The target is the non-heme iron oxygenase ferredoxin subunit from Anaerolineae bacterium, a small protein of the kind that passes electrons to an oxygenase. The binder is a nanobody, a single antibody domain that reaches its target mainly through three loops, CDR1, CDR2 and CDR3. Everything here about structure and binding is predicted by computation; none of it has been measured in a laboratory.

Target sequence: MIQRIKVAKVHQVKPGQSRFVQVDGHAVALFNIDGIYFGLDNTCPHSRGPLSEGRLSGNKITCPWHGAQFEVPTGKCLAGPATEDVKTYSVHVENDSIFIEVP
Starting nanobody sequence: QVQLVESGGGLVQAGGSLRLSCAASGSISGFIGMGWYRQAPGKQRELVAAIYNNGQTYYADSVKGRFTISRDNAKNTVYLQMNSLKPGDTAVYYCNLRLRVGDRQYDYWGQGTQVTVSS

Computed backbone of the complex, before any changes:
């Protein structure tokens, strides 16, 4: 069964910012790209670096450990050393609250 | 066993418009989103626009205000209305469908449709 869990308020994650959130045992990197929120698994598939602590430039997040790059809206791997895509989480905004869907 | 069929590409003069369509057929379960990518010769494929299961849309900065993505849920079809086209929009445009089945996410890609914008 899919759950929608409140993780933040919109003002807590401004455009161009990322935030780590723990959602029912899932470590999620939450991103705000031009007012649109996206969620990715926080663990870089290369060496488990924390994506929420990386550099967000446009719609791309660069892992802070070895520089693997991912397309935030889709989780797709764009540049190594990672070779796998990152899992995505659906993000919803209702009444200025941000919710993430988890299984 | 999902097939994506793109249409609507072609040659157009700068300032003109085109509408791309992408129809998905086969068993669609676990819909996450659909979108359009483009790739010009010698450049990396880039995400142009996407529409998600919650109705939210995303646009690349280079196309905001000129392109509009929409979805007909009954037909499993997405459209990309491209207005005020520029020579820099010239590329092969690919439709992408993302699904989630269990813990796995799957991508499906169309074969691409050429858009050429002449000055």
């Amino acid at each position: 069964m899919i759950q929608r869990i409140k993780v933040a308020k919109v003002h807590q994650v401004k455009p161009g910012q990322s935030r780590f959130v723990q959602v029912d045992g899932h470590a999620v990197a939450l991103f705000n790209i031009d007012g649109i929120y996206f969620g990715l698994d926080n663990t870089c598939p290369h060496s488990r670096g924390p994506l929420s602590e990386g550099r967000l430039s446009g719609n791309k997040i660069t892992c802070p450990w070895h520089g693997a790059q991912f397309e935030v809206p889709t989780g797709k791997c764009l540049a190594g050393p990672a070779t796998e895509d990152v899992k995505t989480y659906s993000v919803h905004v209702e009444n200025d609250s941000i919710f993430i869907e988890v299984p | 066993q999902v097939q994506l069929v793109e249409s609507g590409g072609g040659l157009v003069q700068a300032g003109g418009s085109l509408r791309l369509s992408c129809a998905a057929s086969g068993s669609i379960s676990g819909f996450i989103g659909m979108g359009w990518y483009r790739q010009a010769p010698g450049k990396q494929r880039e995400l142009v626009a996407a529409i998600y299961n919650n109705g939210q849309t995303y646009y690349a900065d280079s196309v905001k205000g000129r392109f509009t993505i929409s979805r007909d849920n009954a037909k499993n079809t997405v459209y990309l209305q491209m207005n005020s086209l520029k020579p820099g929009d010239t590329a092969v445009y690919y439709c992408n469908l993302r699904l989630r089945v269990g813990d796995r996410q799957y991508d499906y890609w169309g074969q691409g449709t050429q858009v050429t914008v002449s000055s």

Residues are numbered sequentially along each chain, so the nanobody numbers do not follow an antibody scheme.

How does the starting design sit? In the model, CDR2 lies over a partly greasy patch of the target. The binder's Y52 packs on target F38 and hydrogen-bonds to the backbone of P73, Y58 packs on F38, N59 and P73, and Q56 packs on I36. Nearby, N54 packs on H92 and hydrogen-bonds to the backbone of V91. CDR3 covers a more polar area: D107 forms a salt bridge with K76, Q105 hydrogen-bonds to T88, and R100 sits near K87, a like charge. The framework helps too, with Y37 and L47 against E71, W109 against K76, and K64 in a salt bridge with D34. In CDR1, G33 makes no steady contact.

## Trial 1: N54Y and D107S

Problem: After the N54Y and D107S mutations, does predicted binding to the target go down?

Solution: Yes, it is predicted to go down, and by a lot, so the starting design remains the best design so far. N54 in CDR2 held H92 and the backbone of V91; D107 in CDR3 held K76 while sitting near D85, a like charge. The model cannot place the mutant with confidence, so its new contacts are unreadable. One likely factor is that S107 has no negative charge to offer K76, but the two mutations are not separated.

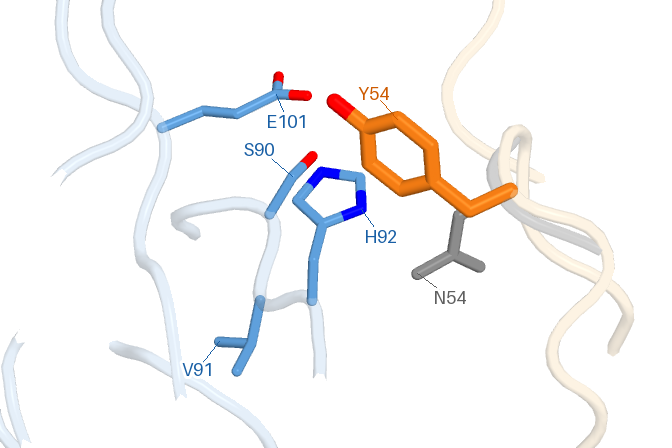
N54Y laid onto the earlier design's pose, with the old side chain in gray, the new one in orange and target residues S90, V91, H92 and E101 in blue. Only one of the repeated predictions is pictured each time, with dashes for its possible hydrogen bonds; a bond that most other predictions lack is treated as absent in the text.

## Trial 2: Q56N and L99M

Problem: Does combining Q56N and L99M reduce predicted binding to the target?

Solution: Yes, the model predicts a large reduction, and the best design so far is unchanged. Q56 in CDR2 packs on I36, while L99 in CDR3 has no steady contact to lose. Again the mutant has no trustworthy placement. N carries the same polar group as Q on a shorter side chain, so it may cover I36 less well, though L99M could also play a part.

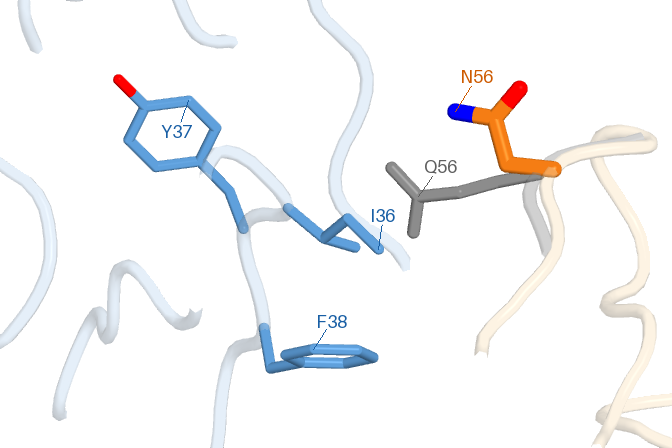
Q56N laid onto the earlier design's pose, near target residues I36, Y37 and F38.

## Trial 3: G33F and Y52F

Problem: Does the G33F and Y52F pair sacrifice predicted binding strength?

Solution: No, predicted strength improves by a large margin, and this mutant becomes the best design so far. In CDR1, G33 touched nothing steadily; F33 packs on T74. In CDR2, F52 gives up the hydrogen bond to the P73 backbone but packs on both F38 and P73. In CDR3, N96 gains a hydrogen bond to K76, and R98 now hydrogen-bonds to the T74 backbone. The added aromatic surface at 33 probably helps, but the pair was made together, so neither mutation can claim the gain.

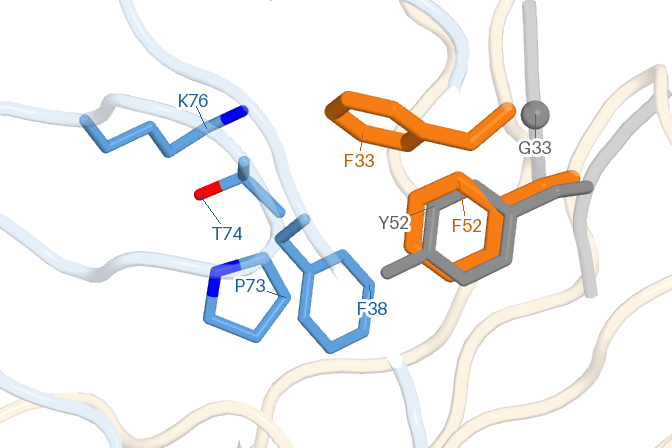
Y52F and G33F near target residues F38, P73, T74 and K76.

## Trial 4: R100N and D107S

Problem: Would the R100N and D107S mutant be predicted to bind the target less well than the best design so far?

Solution: Yes, much less well by prediction, and the previous best is kept. R100 sits near K87, so N100 removes a clash of like charges. S107, however, loses the salt bridge with K76, and neither new side chain makes steady contact. N96 also lets go of K76. The lost charge pairing at 107 probably outweighs any relief at 100, although the pair leaves that unproven.

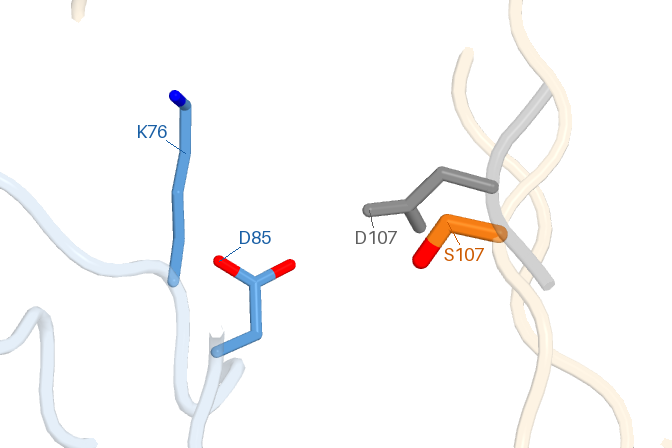
D107S near target residues K76 and D85.

## Trial 5: F52W and N54D

Problem: Can I order the F52W and N54D mutant without worrying about losing predicted binding?

Solution: No, predicted binding likely drops sharply, so the best design so far stands. Both positions are in CDR2: F52 packs on F38 and P73, and N54 holds H92 and the V91 backbone. The mutant has no reliable modelled pose to show what replaces those contacts. W is bulkier than F, and D adds a charge that N lacks; either change may disturb the fit.

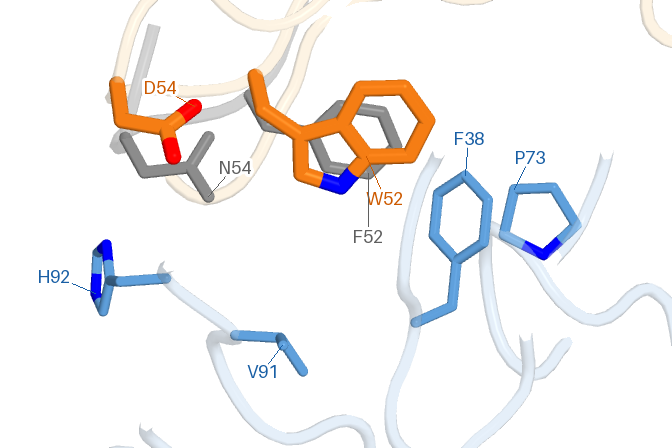
F52W and N54D near target residues F38, P73, V91 and H92.

## Trial 6: F52Y and T57A

Problem: Does the F52Y and T57A mutant lose or gain predicted affinity relative to the best design so far?

Solution: It gains predicted affinity, a clear step up, and becomes the best design so far. Y52 still packs on F38 and regains the hydrogen bond to the P73 backbone. Position 57, also in CDR2, only grazes I36 before and after. Elsewhere, L47 now packs on T74, R100 packs on I2, and the backbone of D103 hydrogen-bonds to K87, while N96 loses K76 and R98 loses a salt bridge with D85. The polar group on Y52 may help, but T57A came with it.

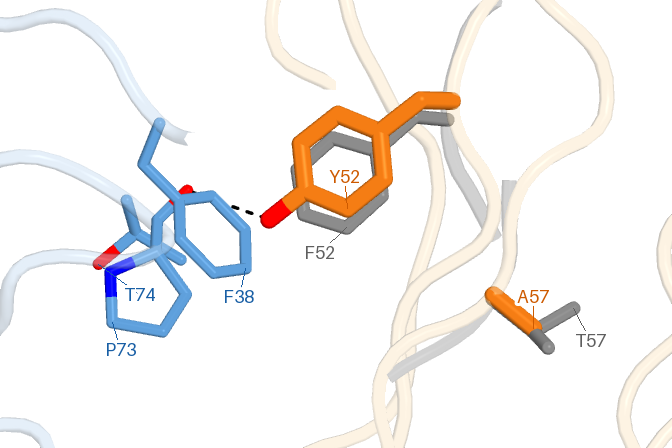
F52Y and T57A near target residues F38, P73 and T74.

## Trial 7: N96W

Problem: Is predicted binding to the target going down after the N96W mutation?

Solution: Yes, it goes down a great deal in the prediction, and the mutant is dropped. This mutation stands alone, so the result belongs to it. N96 in CDR3 lightly touches K76, whereas W96 packs on T74. That new contact comes as Q56 loses I36 and R100 loses I2. The large W probably does not fit here without disturbing its neighbors.

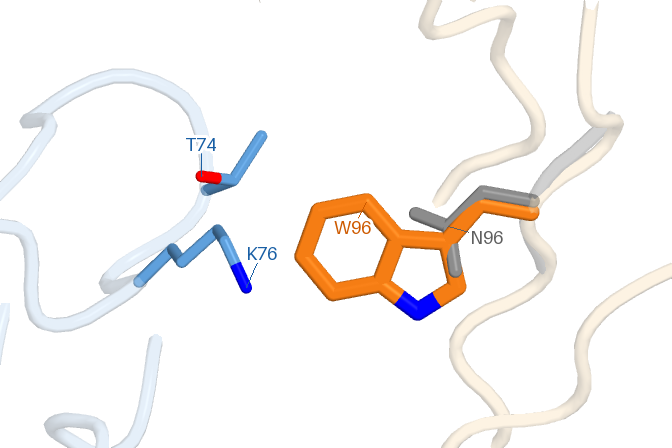
N96W near target residues T74 and K76.

## Trial 8: Q56A and R100M

Problem: Do Q56A and R100M together reduce predicted binding to the target?

Solution: Yes, they reduce it in the model, though less severely than N96W, and the best design so far stays. A56 no longer reaches I36, and M100 no longer packs on I2. N96 gains a hydrogen bond to K76, which does not make up the difference. A is much smaller than Q, which may explain the empty spot by I36; the share due to R100M is unknown.

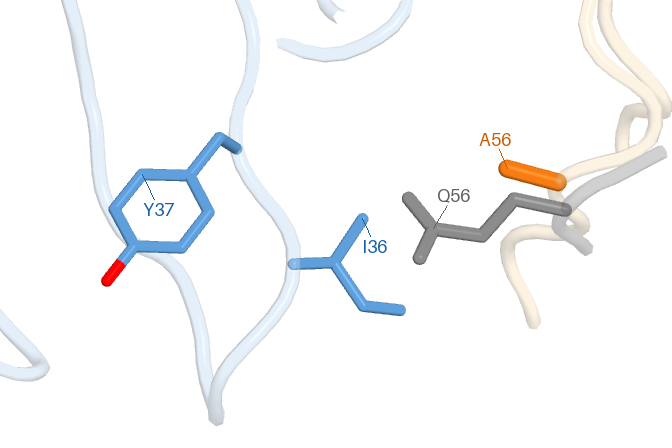
Q56A near target residues I36 and Y37.

## Trial 9: Y52S and Y58V

Problem: Does the Y52S and Y58V mutant sacrifice predicted binding strength?

Solution: Yes, some predicted strength is sacrificed, and the best design so far is retained. Both residues lie in CDR2. S52 makes no steady contact, where Y52 held F38 and the P73 backbone. V58 still packs on F38 and P73 but loses N59, including its hydrogen bond. K64 also loses its salt bridge with D34. Replacing two large aromatic side chains with small ones likely leaves the greasy patch poorly covered.

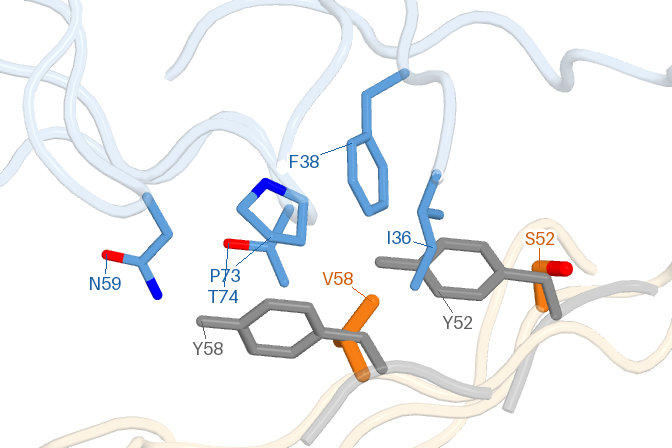
Y58V and Y52S near target residues I36, F38, N59, P73 and T74.

## Trial 10: F33L and Q105I

Problem: Would the F33L and Q105I mutant be predicted to bind less well than the best design so far?

Solution: Yes, far less well by prediction, so nothing is carried forward. F33 in CDR1 packs on T74; Q105 in CDR3 packs on K87 and hydrogen-bonds to T88, both its side chain and its backbone. The model gives no dependable pose for the mutant. I is greasy and cannot replace the polar bonds of Q, a plausible cause, but F33L may matter as well.

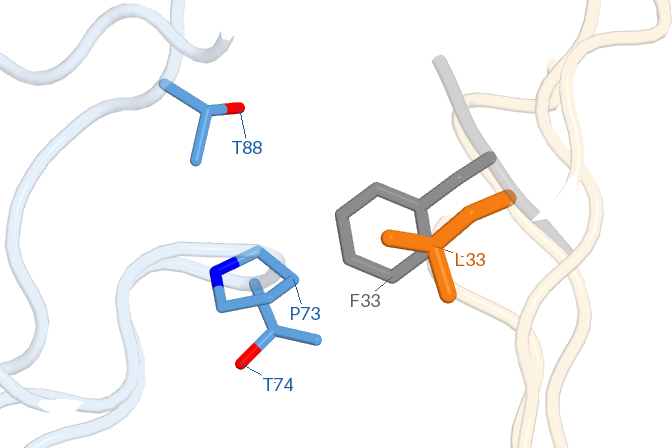
F33L near target residues P73, T74 and T88.

## Trial 11: N96G and R100Y

Problem: Can I order N96G with R100Y and expect predicted binding to hold?

Solution: No, predicted binding likely falls steeply, and the best design so far remains in place. In CDR3, G96 gives up the light touch on K76, and Y100 trades I2 for P103. N53 gains a hydrogen bond to E101 and N54 packs on H92, but Y37 loses K76 and the backbone of D103 loses K87. With gains and losses on both sides, the contacts do not clearly explain so large a drop.

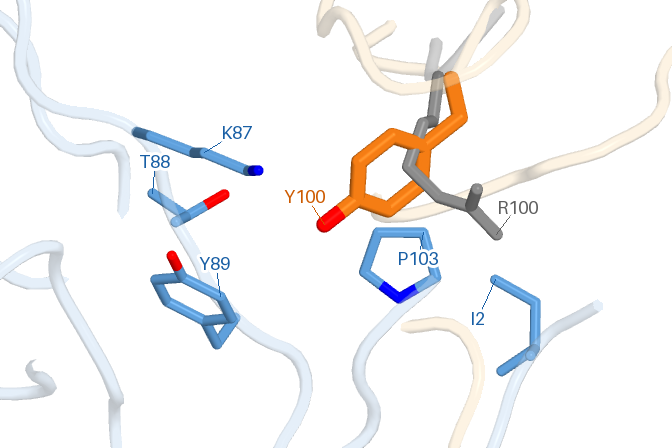
R100Y near target residues I2, K87, T88, Y89 and P103.

## Trial 12: F33L and Y52T

Problem: Does the mutant with F33L and Y52T lose or gain predicted affinity relative to the best design so far?

Solution: It loses a great deal of predicted affinity and is set aside. L33 still packs on T74, so that contact alone does not preserve the result. T52 only skims F38 and drops the hydrogen bond to the P73 backbone, and Y58 also loses F38. T is small and not aromatic, so it probably covers this patch poorly. R98 gains a salt bridge with D85, without rescuing the mutant.

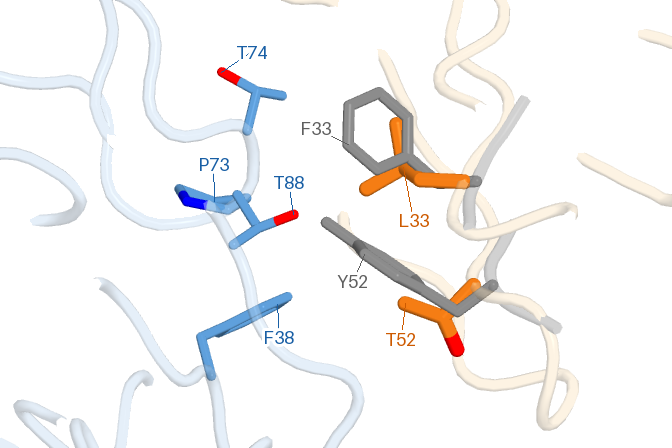
F33L and Y52T near target residues F38, P73, T74 and T88.

## Trial 13: Y52F and R98S

Problem: After Y52F and R98S, is predicted binding to the target going down?

Solution: No, it stays about level in the prediction, and the best design so far is not replaced. F52 keeps F38 and packs on P73 in place of the hydrogen bond. S98 in CDR3 gives up the T74 backbone but also removes a positive charge from beside K76. N96 regains K76 and R100 regains T88, while Q56 loses I36. These shifts may roughly cancel.

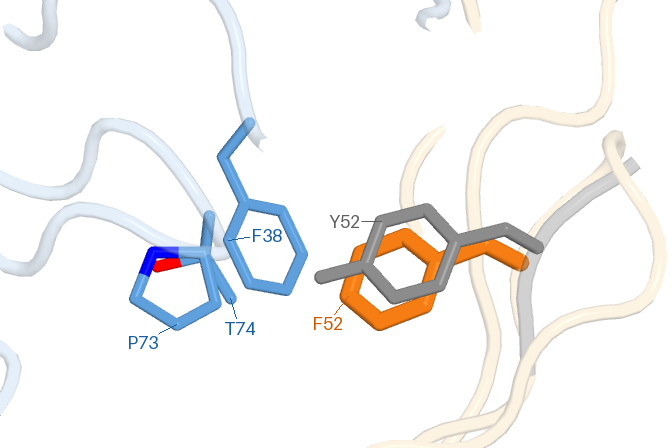
Y52F near target residues F38, P73 and T74.

## Trial 14: F33V and D103N

Problem: Does F33V together with D103N reduce predicted binding to the target?

Solution: Yes, the predicted reduction is large, and the best design so far holds its place. V33 makes no steady contact, where F33 packed on T74. N103 in CDR3 keeps the hydrogen bond to K87, which comes from its backbone. V is smaller than F and has no ring, so the gap at 33 is a likely contributor, though D103N is not cleared.

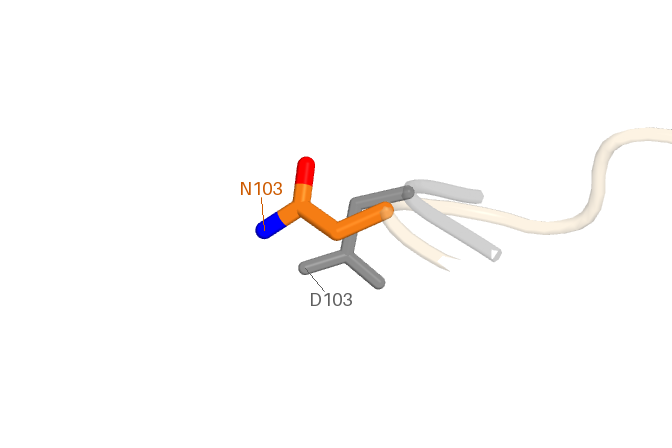
D103N, with no target residue close enough to be drawn.

## Trial 15: F33I and N96Y

Problem: Does the F33I and N96Y mutant sacrifice predicted binding strength?

Solution: Yes, predicted strength drops plainly, and the mutant is not kept. I33 still packs on T74, and Y96 packs on K76 more firmly than N96 did. Yet Y37 loses K76, L47 loses T74, and N53 loses a hydrogen bond to S90. The larger side chain at 96 may crowd its neighbors, but the two mutations cannot be told apart.

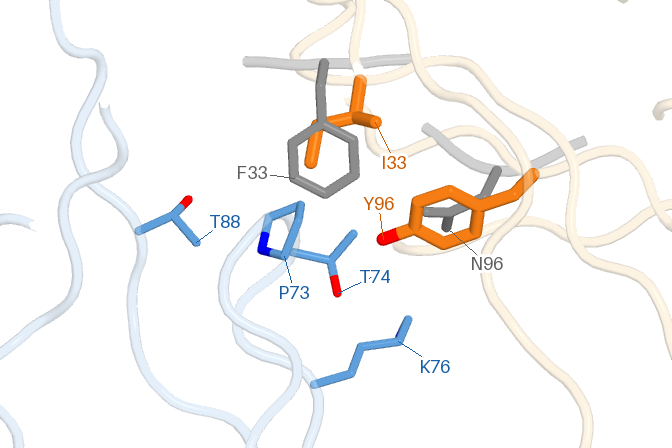
F33I and N96Y near target residues P73, T74, K76 and T88.

## Trial 16: Y52W and Y58L

Problem: Would the Y52W and Y58L mutant be predicted to bind the target less well than the best design so far?

Solution: Yes, much less well in the model, so the best design so far carries on. W52 packs on F38 and P73 without the hydrogen bond of Y52. L58 keeps only P73, losing F38 and N59. L47 also loses P73 and T74. L cannot offer the polar group of Y58, a probable part of the cost, with W52 as another suspect.

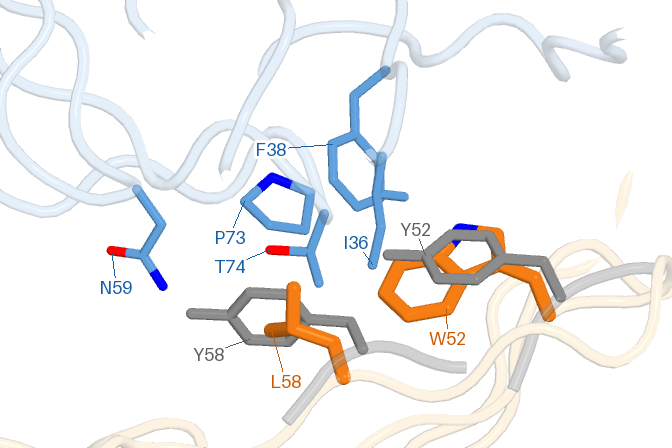
Y58L and Y52W near target residues I36, F38, N59, P73 and T74.

## Trial 17: I32L

Problem: Can I order I32L without worrying about losing predicted binding?

Solution: Yes, predicted binding should improve clearly, and this mutant becomes the best design so far. The mutation is alone, so the gain is its own. Position 32 in CDR1 lightly touches T88 and S90 both before and after. Elsewhere, R98 gains a hydrogen bond to the V86 backbone and R100 loses I2. I and L are equally greasy and the same size, so the contacts only hint at a reason.

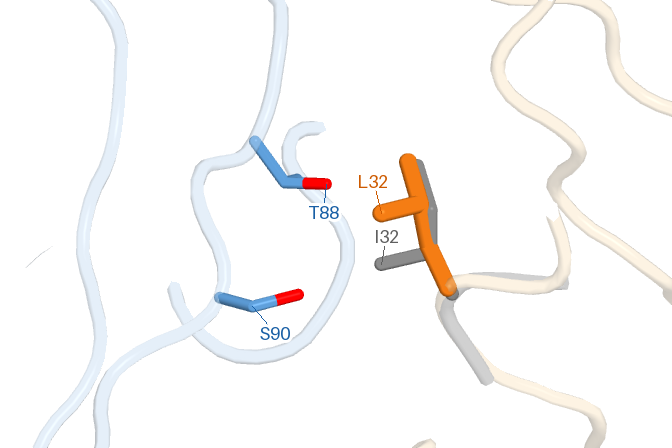
I32L near target residues T88 and S90.

## Trial 18: Q56W and Q105W

Problem: Does the Q56W and Q105W mutant lose or gain predicted affinity relative to the best design so far?

Solution: It loses much of its predicted affinity, and the I32L mutant stays the best. Q56 packs on I36, and Q105 packs on K87 and T88 and hydrogen-bonds to T88. With two W residues, the model finds no pose it can trust. W is far bulkier than Q, so crowding is a fair guess, at either position or both.

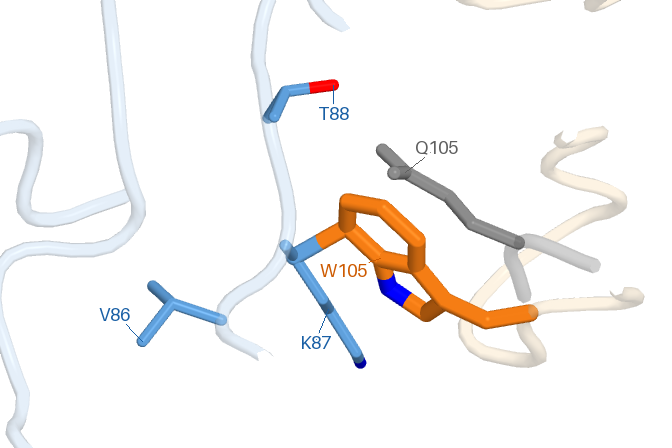
Q105W near target residues V86, K87 and T88.

## The overall best design

The I32L mutant is the best overall, predicted to bind far better than the start. It differs from the start by I32L, G33F and T57A; position 52 went to F and came back to Y.

Best design sequence: QVQLVESGGGLVQAGGSLRLSCAASGSISGFLFMGWYRQAPGKQRELVAAIYNNGQAYYADSVKGRFTISRDNAKNTVYLQMNSLKPGDTAVYYCNLRLRVGDRQYDYWGQGTQVTVSS

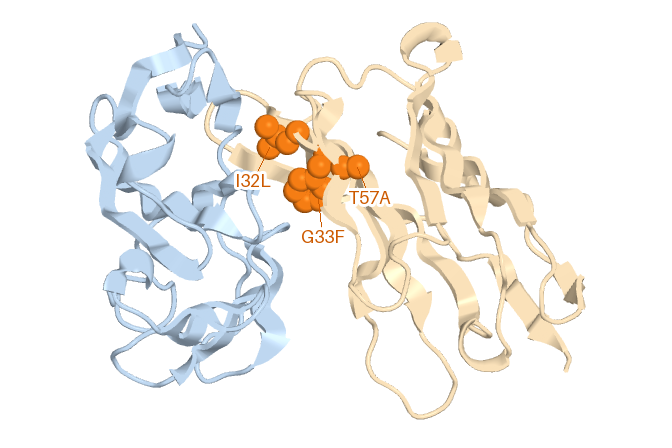
The whole complex of the best design, with the target in pale blue, the binder in pale orange and the side chains that differ from the start as orange spheres.

## What this target wants from a binder

The predictions favor a single aromatic ring at 52, over F38 and P73. Y and F both appear in strong designs, while W, S and T appear only in weaker ones. Y58 is best kept: V and L each lost its hydrogen bond to N59, though always alongside a change at 52.

At 33, F is favored beside T74. L, I and V all came with losses, even where L or I kept that contact, but always with a second mutation. At 32, L beats I on its own.

Polar side chains of the right size seem to suit N54, Q56 and Q105, which meet V91 and H92, I36, and T88. No replacement tried there did well, though each came in a pair. N96 is best left small and polar: W fails there alone, and G and Y appear only in weaker pairs.

Near K76, a negative charge at 107 is favored; S was in a poor design both times. Position 98 looks more tolerant, since S held level alongside Y52F. R100 is less clear, because N, M and Y all arrived with other suspect mutations.

What to avoid, then, is bulky W in these loops, small side chains over the F38 and P73 patch, and the loss of the negative charge facing K76. Y37, L47, K64 and W109 also carry modelled contacts, but they were never changed, so their importance remains untested.